User: A glutamate sits on a strand in this site on glutathione peroxidase, near a loop bearing isoleucine and proline. How does the starting minibinder meet it?

Target: MTEPETTPPVETVAAGDVPPDHLAINPRSPHFDAEKLRRGIGIRFKGVVRNNVEEYCISEGWVRVQAGRTTDRKGNPLTLKLTGPVEAWYEDLGENPPVAKI

Starting binder: SKKLFKRNLVRAAREFAEDNKEPDPETLKKYRQIIEVLLSLLGGNEEIRRLLEKLKRVKPNSEEAREIFKRIEKIAEAQ

A model of the two together, with the target as the first chain:
């Protein structure tokens, strides 16, 4: 019962200082996390930095964005779910932060 | 840019405050957390910082709180 060590070492940047897999700005969401949000969250979707993101999930590959100024029947902003590759990083780490991605 | 993400968060905070007509202690704690997020992201602007500190002393679902939030949104939009 031995597991040989044949896998080359994974070269990692500090993989632990990246945003979580799933994060939302809606305070009622179970994915709201003030300590993480306060650091500033950069988001890239399909290779383009986006600034209108309300929620994302990296493992499932989607973002939720505000649909302009359109609101639902309660006056809440309508959102659209866009499917595709998502990357995220903390904005308080300066240049070249570690990036969360698949 | 960062401005639009930060404005979304200010709006979300105002809407959260408006939805809580009788906030319990846990709701007030979350409200305080949201204000700290906004201070971290927007507190570099002195007027916004002062408004956020004042917001800590105002009832969340009051007309004064609503006016403070809207002032912050306006300043953030102008930048």

Reply: That glutamate, target E54, forms a salt bridge with R11 and a hydrogen bond with N8 on the binder's first helix, which also lies against target I25, P27 and N51. The second helix reaches target P27, A34, L37 and R38. All structures and binding effects here are computed, not measured.

User: The first round swaps binder L41, which rests against target R38 from the second helix. What does L41N do?

Reply: It is predicted to improve binding and becomes the baseline, the design that later swaps build on. The asparagine hydrogen-bonds to the backbone of target L37, and binder K30 gains contact with target F32. A compact amide probably suits this backbone better than a hydrocarbon does.

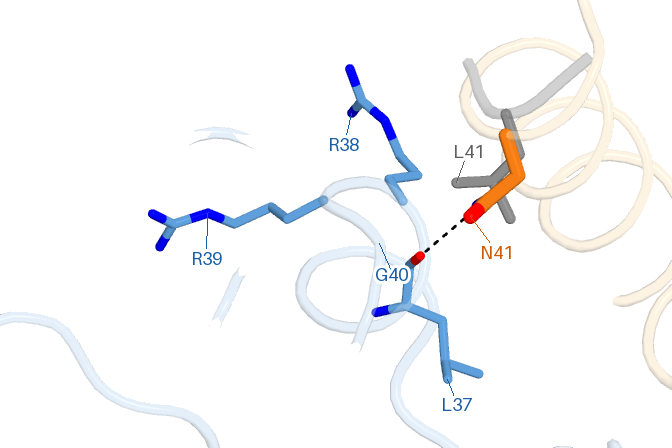
L41N is shown with the old side chain gray, the new one orange, and target L37, R38, R39 and G40 blue. Dashes in these pictures mark polar contacts in a single prediction; the text counts only contacts that most of the models share.

User: Binder K6, on the first helix, only grazes target E91. What about K6N?

Reply: The swap is predicted to be neutral, so K6 stays. The asparagine brushes target N51, while binder F5 loses its backbone hydrogen bond to that residue at no evident cost.

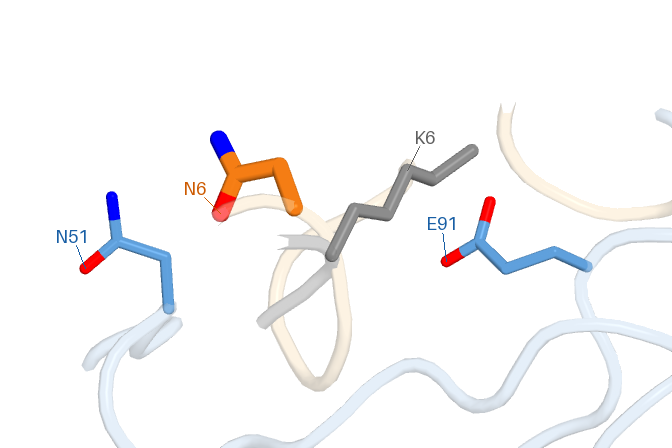
K6N appears with target N51 and E91.

User: On the second helix, binder I34 sits against target P27 and F32. How does I34S fare?

Reply: Predicted affinity is about the same, and the baseline stands. Serine hardly reaches either ring, and binder F5 loses its backbone bond. New contacts, binder F5 with target L37 and binder N8 with target N52, may compensate.

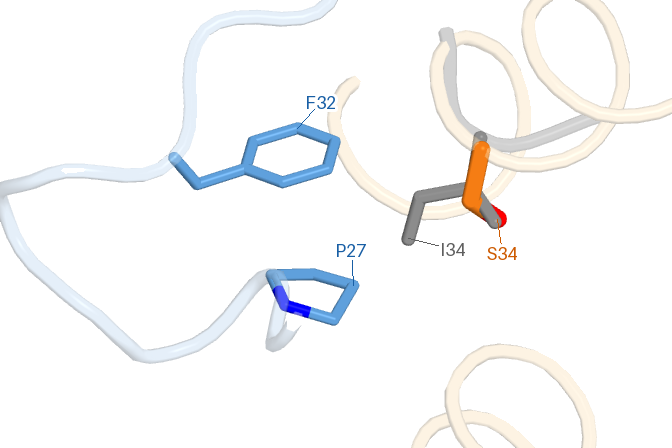
I34S is drawn beside target P27 and F32.

User: Back at binder K6, with its faint contact to target E91, what about K6A?

Reply: The predicted effect is negative. Alanine makes no lasting target contact, and binder F5 again loses its backbone bond. The neutral K6N loses that bond too, so the contacts don't explain the difference.

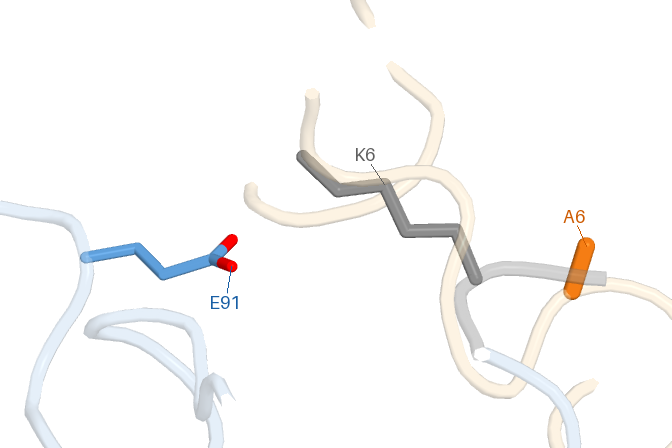
K6A is shown with target E91.

User: And I34Y, where the binder's isoleucine meets target P27 and F32?

Reply: It is predicted to be strongly deleterious, and no reliable binding arrangement emerges. Since serine is tolerated, the likely trouble is a ring too large for the space.

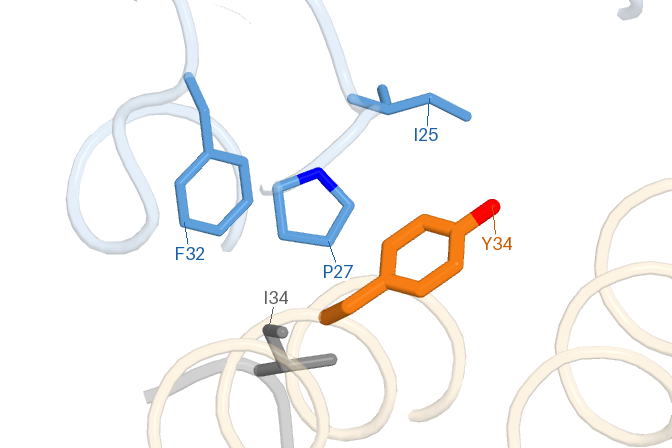
I34Y appears with target I25, P27 and F32.

User: Binder R11 pairs with target E54, hydrogen-bonds to Q66 and leans on P77. What follows from R11L?

Reply: Predicted affinity decreases, so arginine stays. Leucine merely skims target Q66, presumably lacking both the reach and the charge that this polar patch favors.

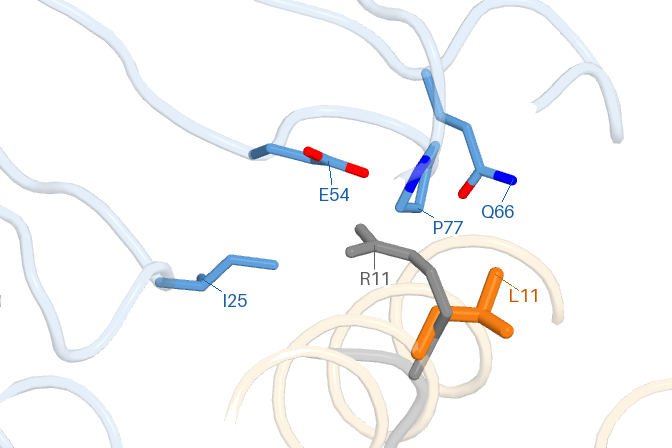
R11L is drawn among target I25, E54, Q66 and P77.

User: Binder F5, on the first helix, touches target I25, I41, N51 and V53, besides its backbone bond to N51. What does F5R do?

Reply: This swap is predicted to be beneficial and joins the baseline. Arginine lies against target N51 as binder L4 loosens from it. Binder K6 gains a salt bridge to target E91, and binder N8 meets target I25 and bonds to the V53 backbone. The benefit may come from these neighbors settling differently.

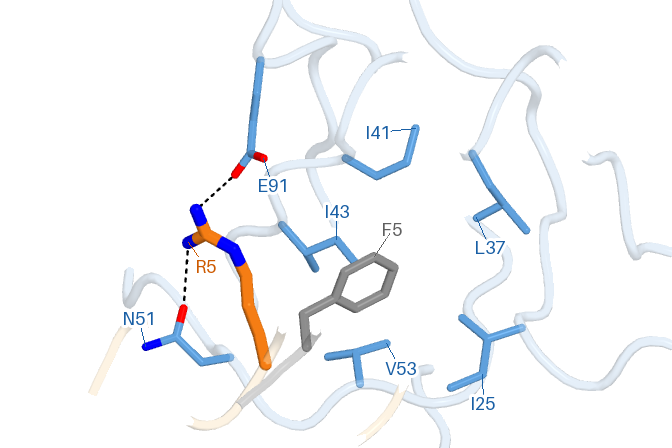
F5R is shown with target residues including I25, I41, N51, V53 and E91.

User: The next round combines K2S, R5H, F16Q and V37W. Binder K2 has no stable partner, R5 touches target N51, F16 covers target P27 and R28, and V37 nestles against target A34, L37 and R38. What happens?

Reply: Together they are predicted to impair binding severely, leaving no trustworthy model of the complex. Tryptophan may crowd the target helix, and glutamine may give up useful ring packing, but no swap can be blamed alone.

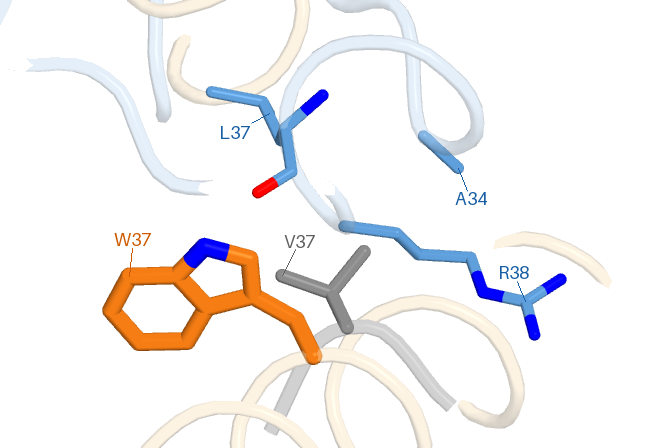
V37W is shown with target A34, L37 and R38, the variant laid onto the earlier design's pose.

User: What about L4Y, A12R, N20V and S40G? On the binder's first helix, L4 brushes target N51 and A12 touches target I25. Binder N20, in a loop, hydrogen-bonds to target R28, and S40 rests on target R38, bonding to its backbone.

Reply: Predicted affinity increases, and all four enter the baseline. Binder R12 stretches along target I25, N26 and P27 and forms a salt bridge with E54. Binder Y4 and G40 touch their partners only lightly, and V20 has none.

Elsewhere, binder K2 replaces K6 in pairing with target E91, R5 bonds to the target I41 backbone, and N8 trades target I25 and V53 for Q66. The added arginine is a plausible contributor, though this round doesn't isolate it.

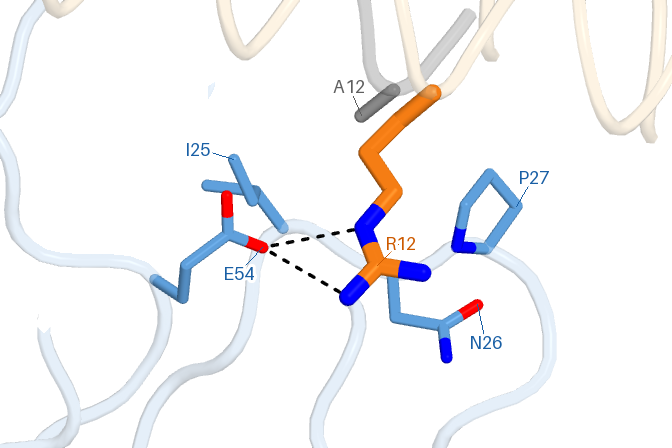
A12R appears with target I25, N26, P27 and E54.

User: Binder N41 hydrogen-bonds to the backbone of target L37. How does N41H compare?

Reply: The predicted effect is strongly negative. Histidine keeps that bond and adds contact with target R38, and binder N8 bonds to target E54, but binder R5 loses its packing and backbone bond with target N51. The bulkier ring may unsettle how the binder sits.

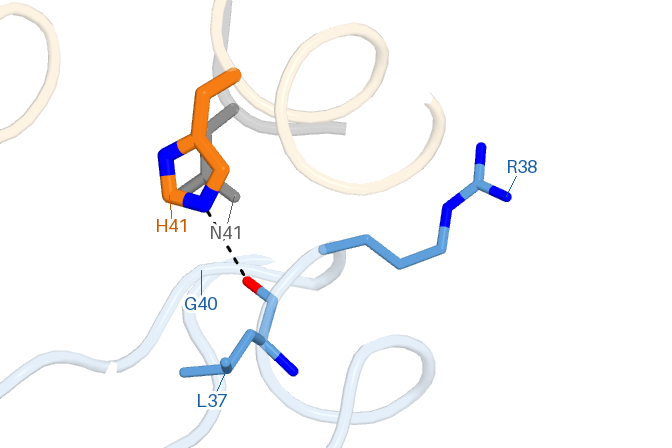
N41H is drawn beside target L37, R38 and G40.

User: Binder R12 runs along target I25, N26 and P27 and pairs with E54. What does reversing its charge with R12E do?

Reply: The reversal is predicted to be neutral, and R12 stays. Glutamate keeps the loop contacts despite sitting near the like charge of target E54. Binder K6 and N8 regain earlier contacts, while K2 loses its salt bridge and R5 its backbone bonds. Covering the loop may matter more here than charge, or these shifts may offset the repulsion.

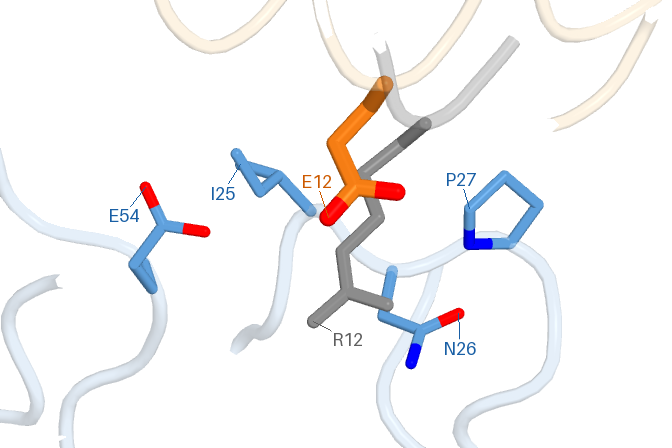
R12E is shown with target I25, N26, P27 and E54.

User: Consider S1A, R5L, L9W and R12H. Binder S1 bonds through its backbone to target N51, R5 engages target I41, N51 and E91, L9 touches target I25, and R12 spans the target loop and E54. What is the result?

Reply: The set is predicted to be deleterious. Binder A1 and L5 lose hold of the target, W9 still meets target I25, and H12 keeps only the loop contacts. Binder R11 also loses its bridge to target E54, although N8 gains a bond there. The thinner polar network is a likely cause, with no swap singled out.

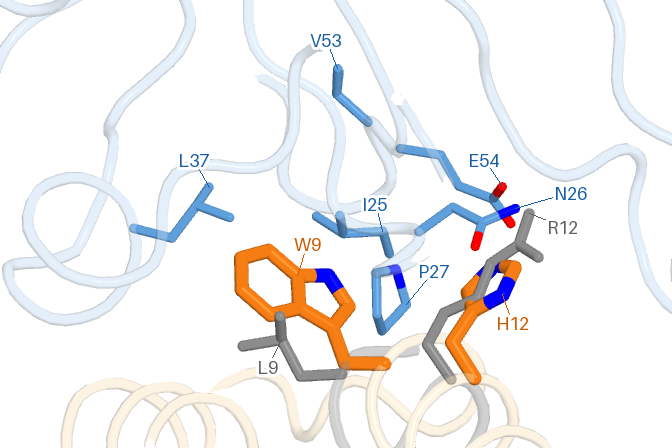
R12H and L9W appear with target residues including I25, N26, P27 and E54.

User: And R11Q, R12Q, E36D and G40A? Both binder arginines pair with target E54, while binder E36 and G40 graze target R38.

Reply: This round is predicted to impair binding. Binder Q11 bonds to target Q66, and Q12 touches target I25 and N26. Binder A40 and V37 settle against target R38, which D36 still only skims. Both salt bridges vanish, and the earlier single swaps suggest that losing R11 costs more.

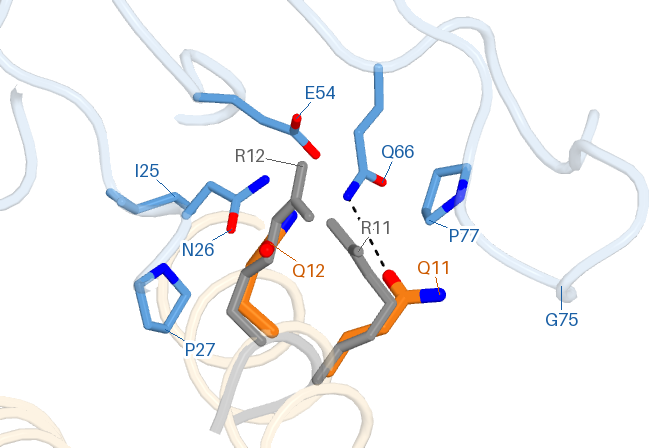
R12Q and R11Q are drawn with target residues including I25, N26, E54, Q66 and P77.

User: What about N8K, E36T, V37Y and N41S? Binder N8 bonds to target Q66, E36 brushes target R38, V37 sits against target A34 and L37, and N41 bonds to that leucine's backbone.

Reply: Predicted affinity decreases sharply. The binder shifts position, none of the new residues holds a target contact, and binder R5 loses its hydrogen bonds to target I41 and N51. As with V37W, a large ring may not fit, but the accompanying swaps leave that uncertain.

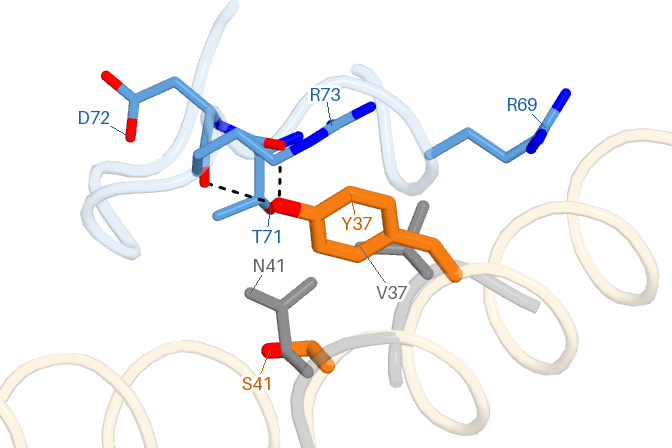
V37Y and N41S are shown with target R69, T71, D72 and R73, the old binder laid onto the new pose.

User: Binder E36 scarcely reaches target R38. Does E36A alone matter?

Reply: Predicted binding is essentially unchanged, and the baseline stays. Alanine makes similarly faint contact, suggesting that the glutamate's charge adds little.

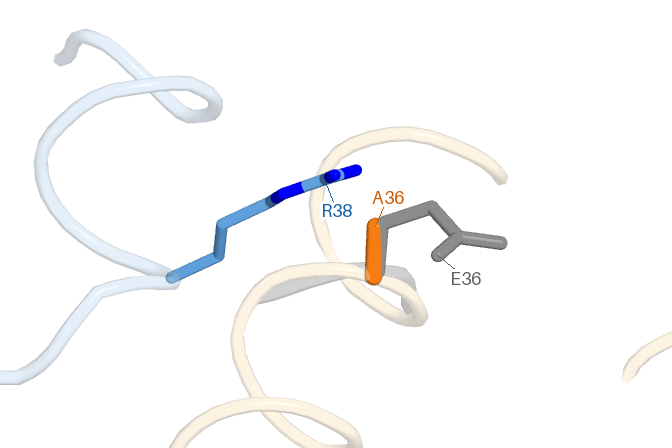
E36A appears beside target R38.

User: Binder K2 forms a salt bridge with target E91. What does K2R do?

Reply: It is predicted to be neutral, so lysine remains. Arginine gives up the bridge and just grazes target N51, which suggests that this pairing is dispensable.

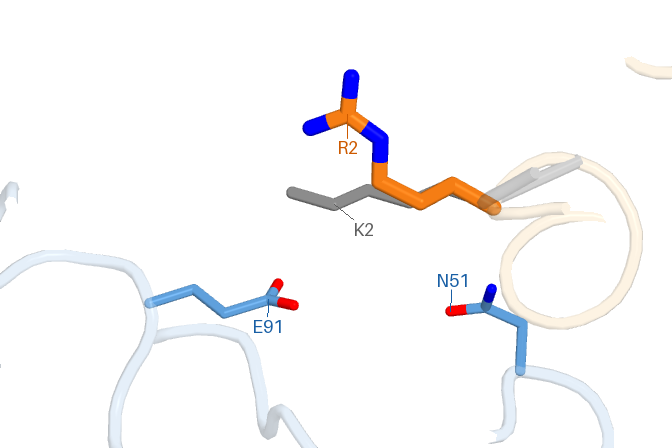
K2R is drawn with target N51 and E91.

User: Which design comes out best overall?

Reply: The baseline carrying L4Y, F5R, A12R, N20V, S40G and L41N. It is predicted to bind far better than the start, with a confidently modelled interface.

Final binder: SKKYRKRNLVRRAREFAEDVKEPDPETLKKYRQIIEVLLGNLGGNEEIRRLLEKLKRVKPNSEEAREIFKRIEKIAEAQ

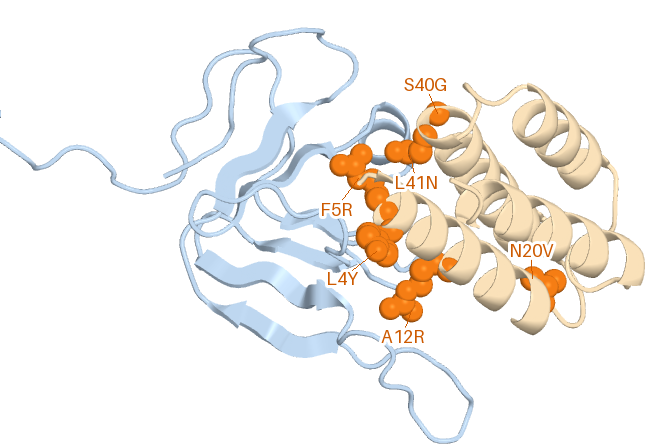
The final complex has the target in pale blue and the binder in pale orange, with side chains that differ from the start as orange spheres.

User: What does this target want from a binder?

Reply: On the binder's first helix, the predictions favor long, positive side chains: R11 facing target E54, and R5 reaching target I41, N51 and E91. Binder L9, R12 and F16 cover the target loop from I25 to R28, with either charge tolerated at position 12.

On the second helix, they favor compact residues: isoleucine or serine at 34, valine at 37, and asparagine at 41 to bond with the target L37 backbone. Binder positions 2 and 36 appear more forgiving.

They disfavor alanine at binder position 6, leucine at 11, and especially tyrosine at 34 or histidine at 41. Large aromatics at 37 also look risky, though that evidence comes only from combined swaps.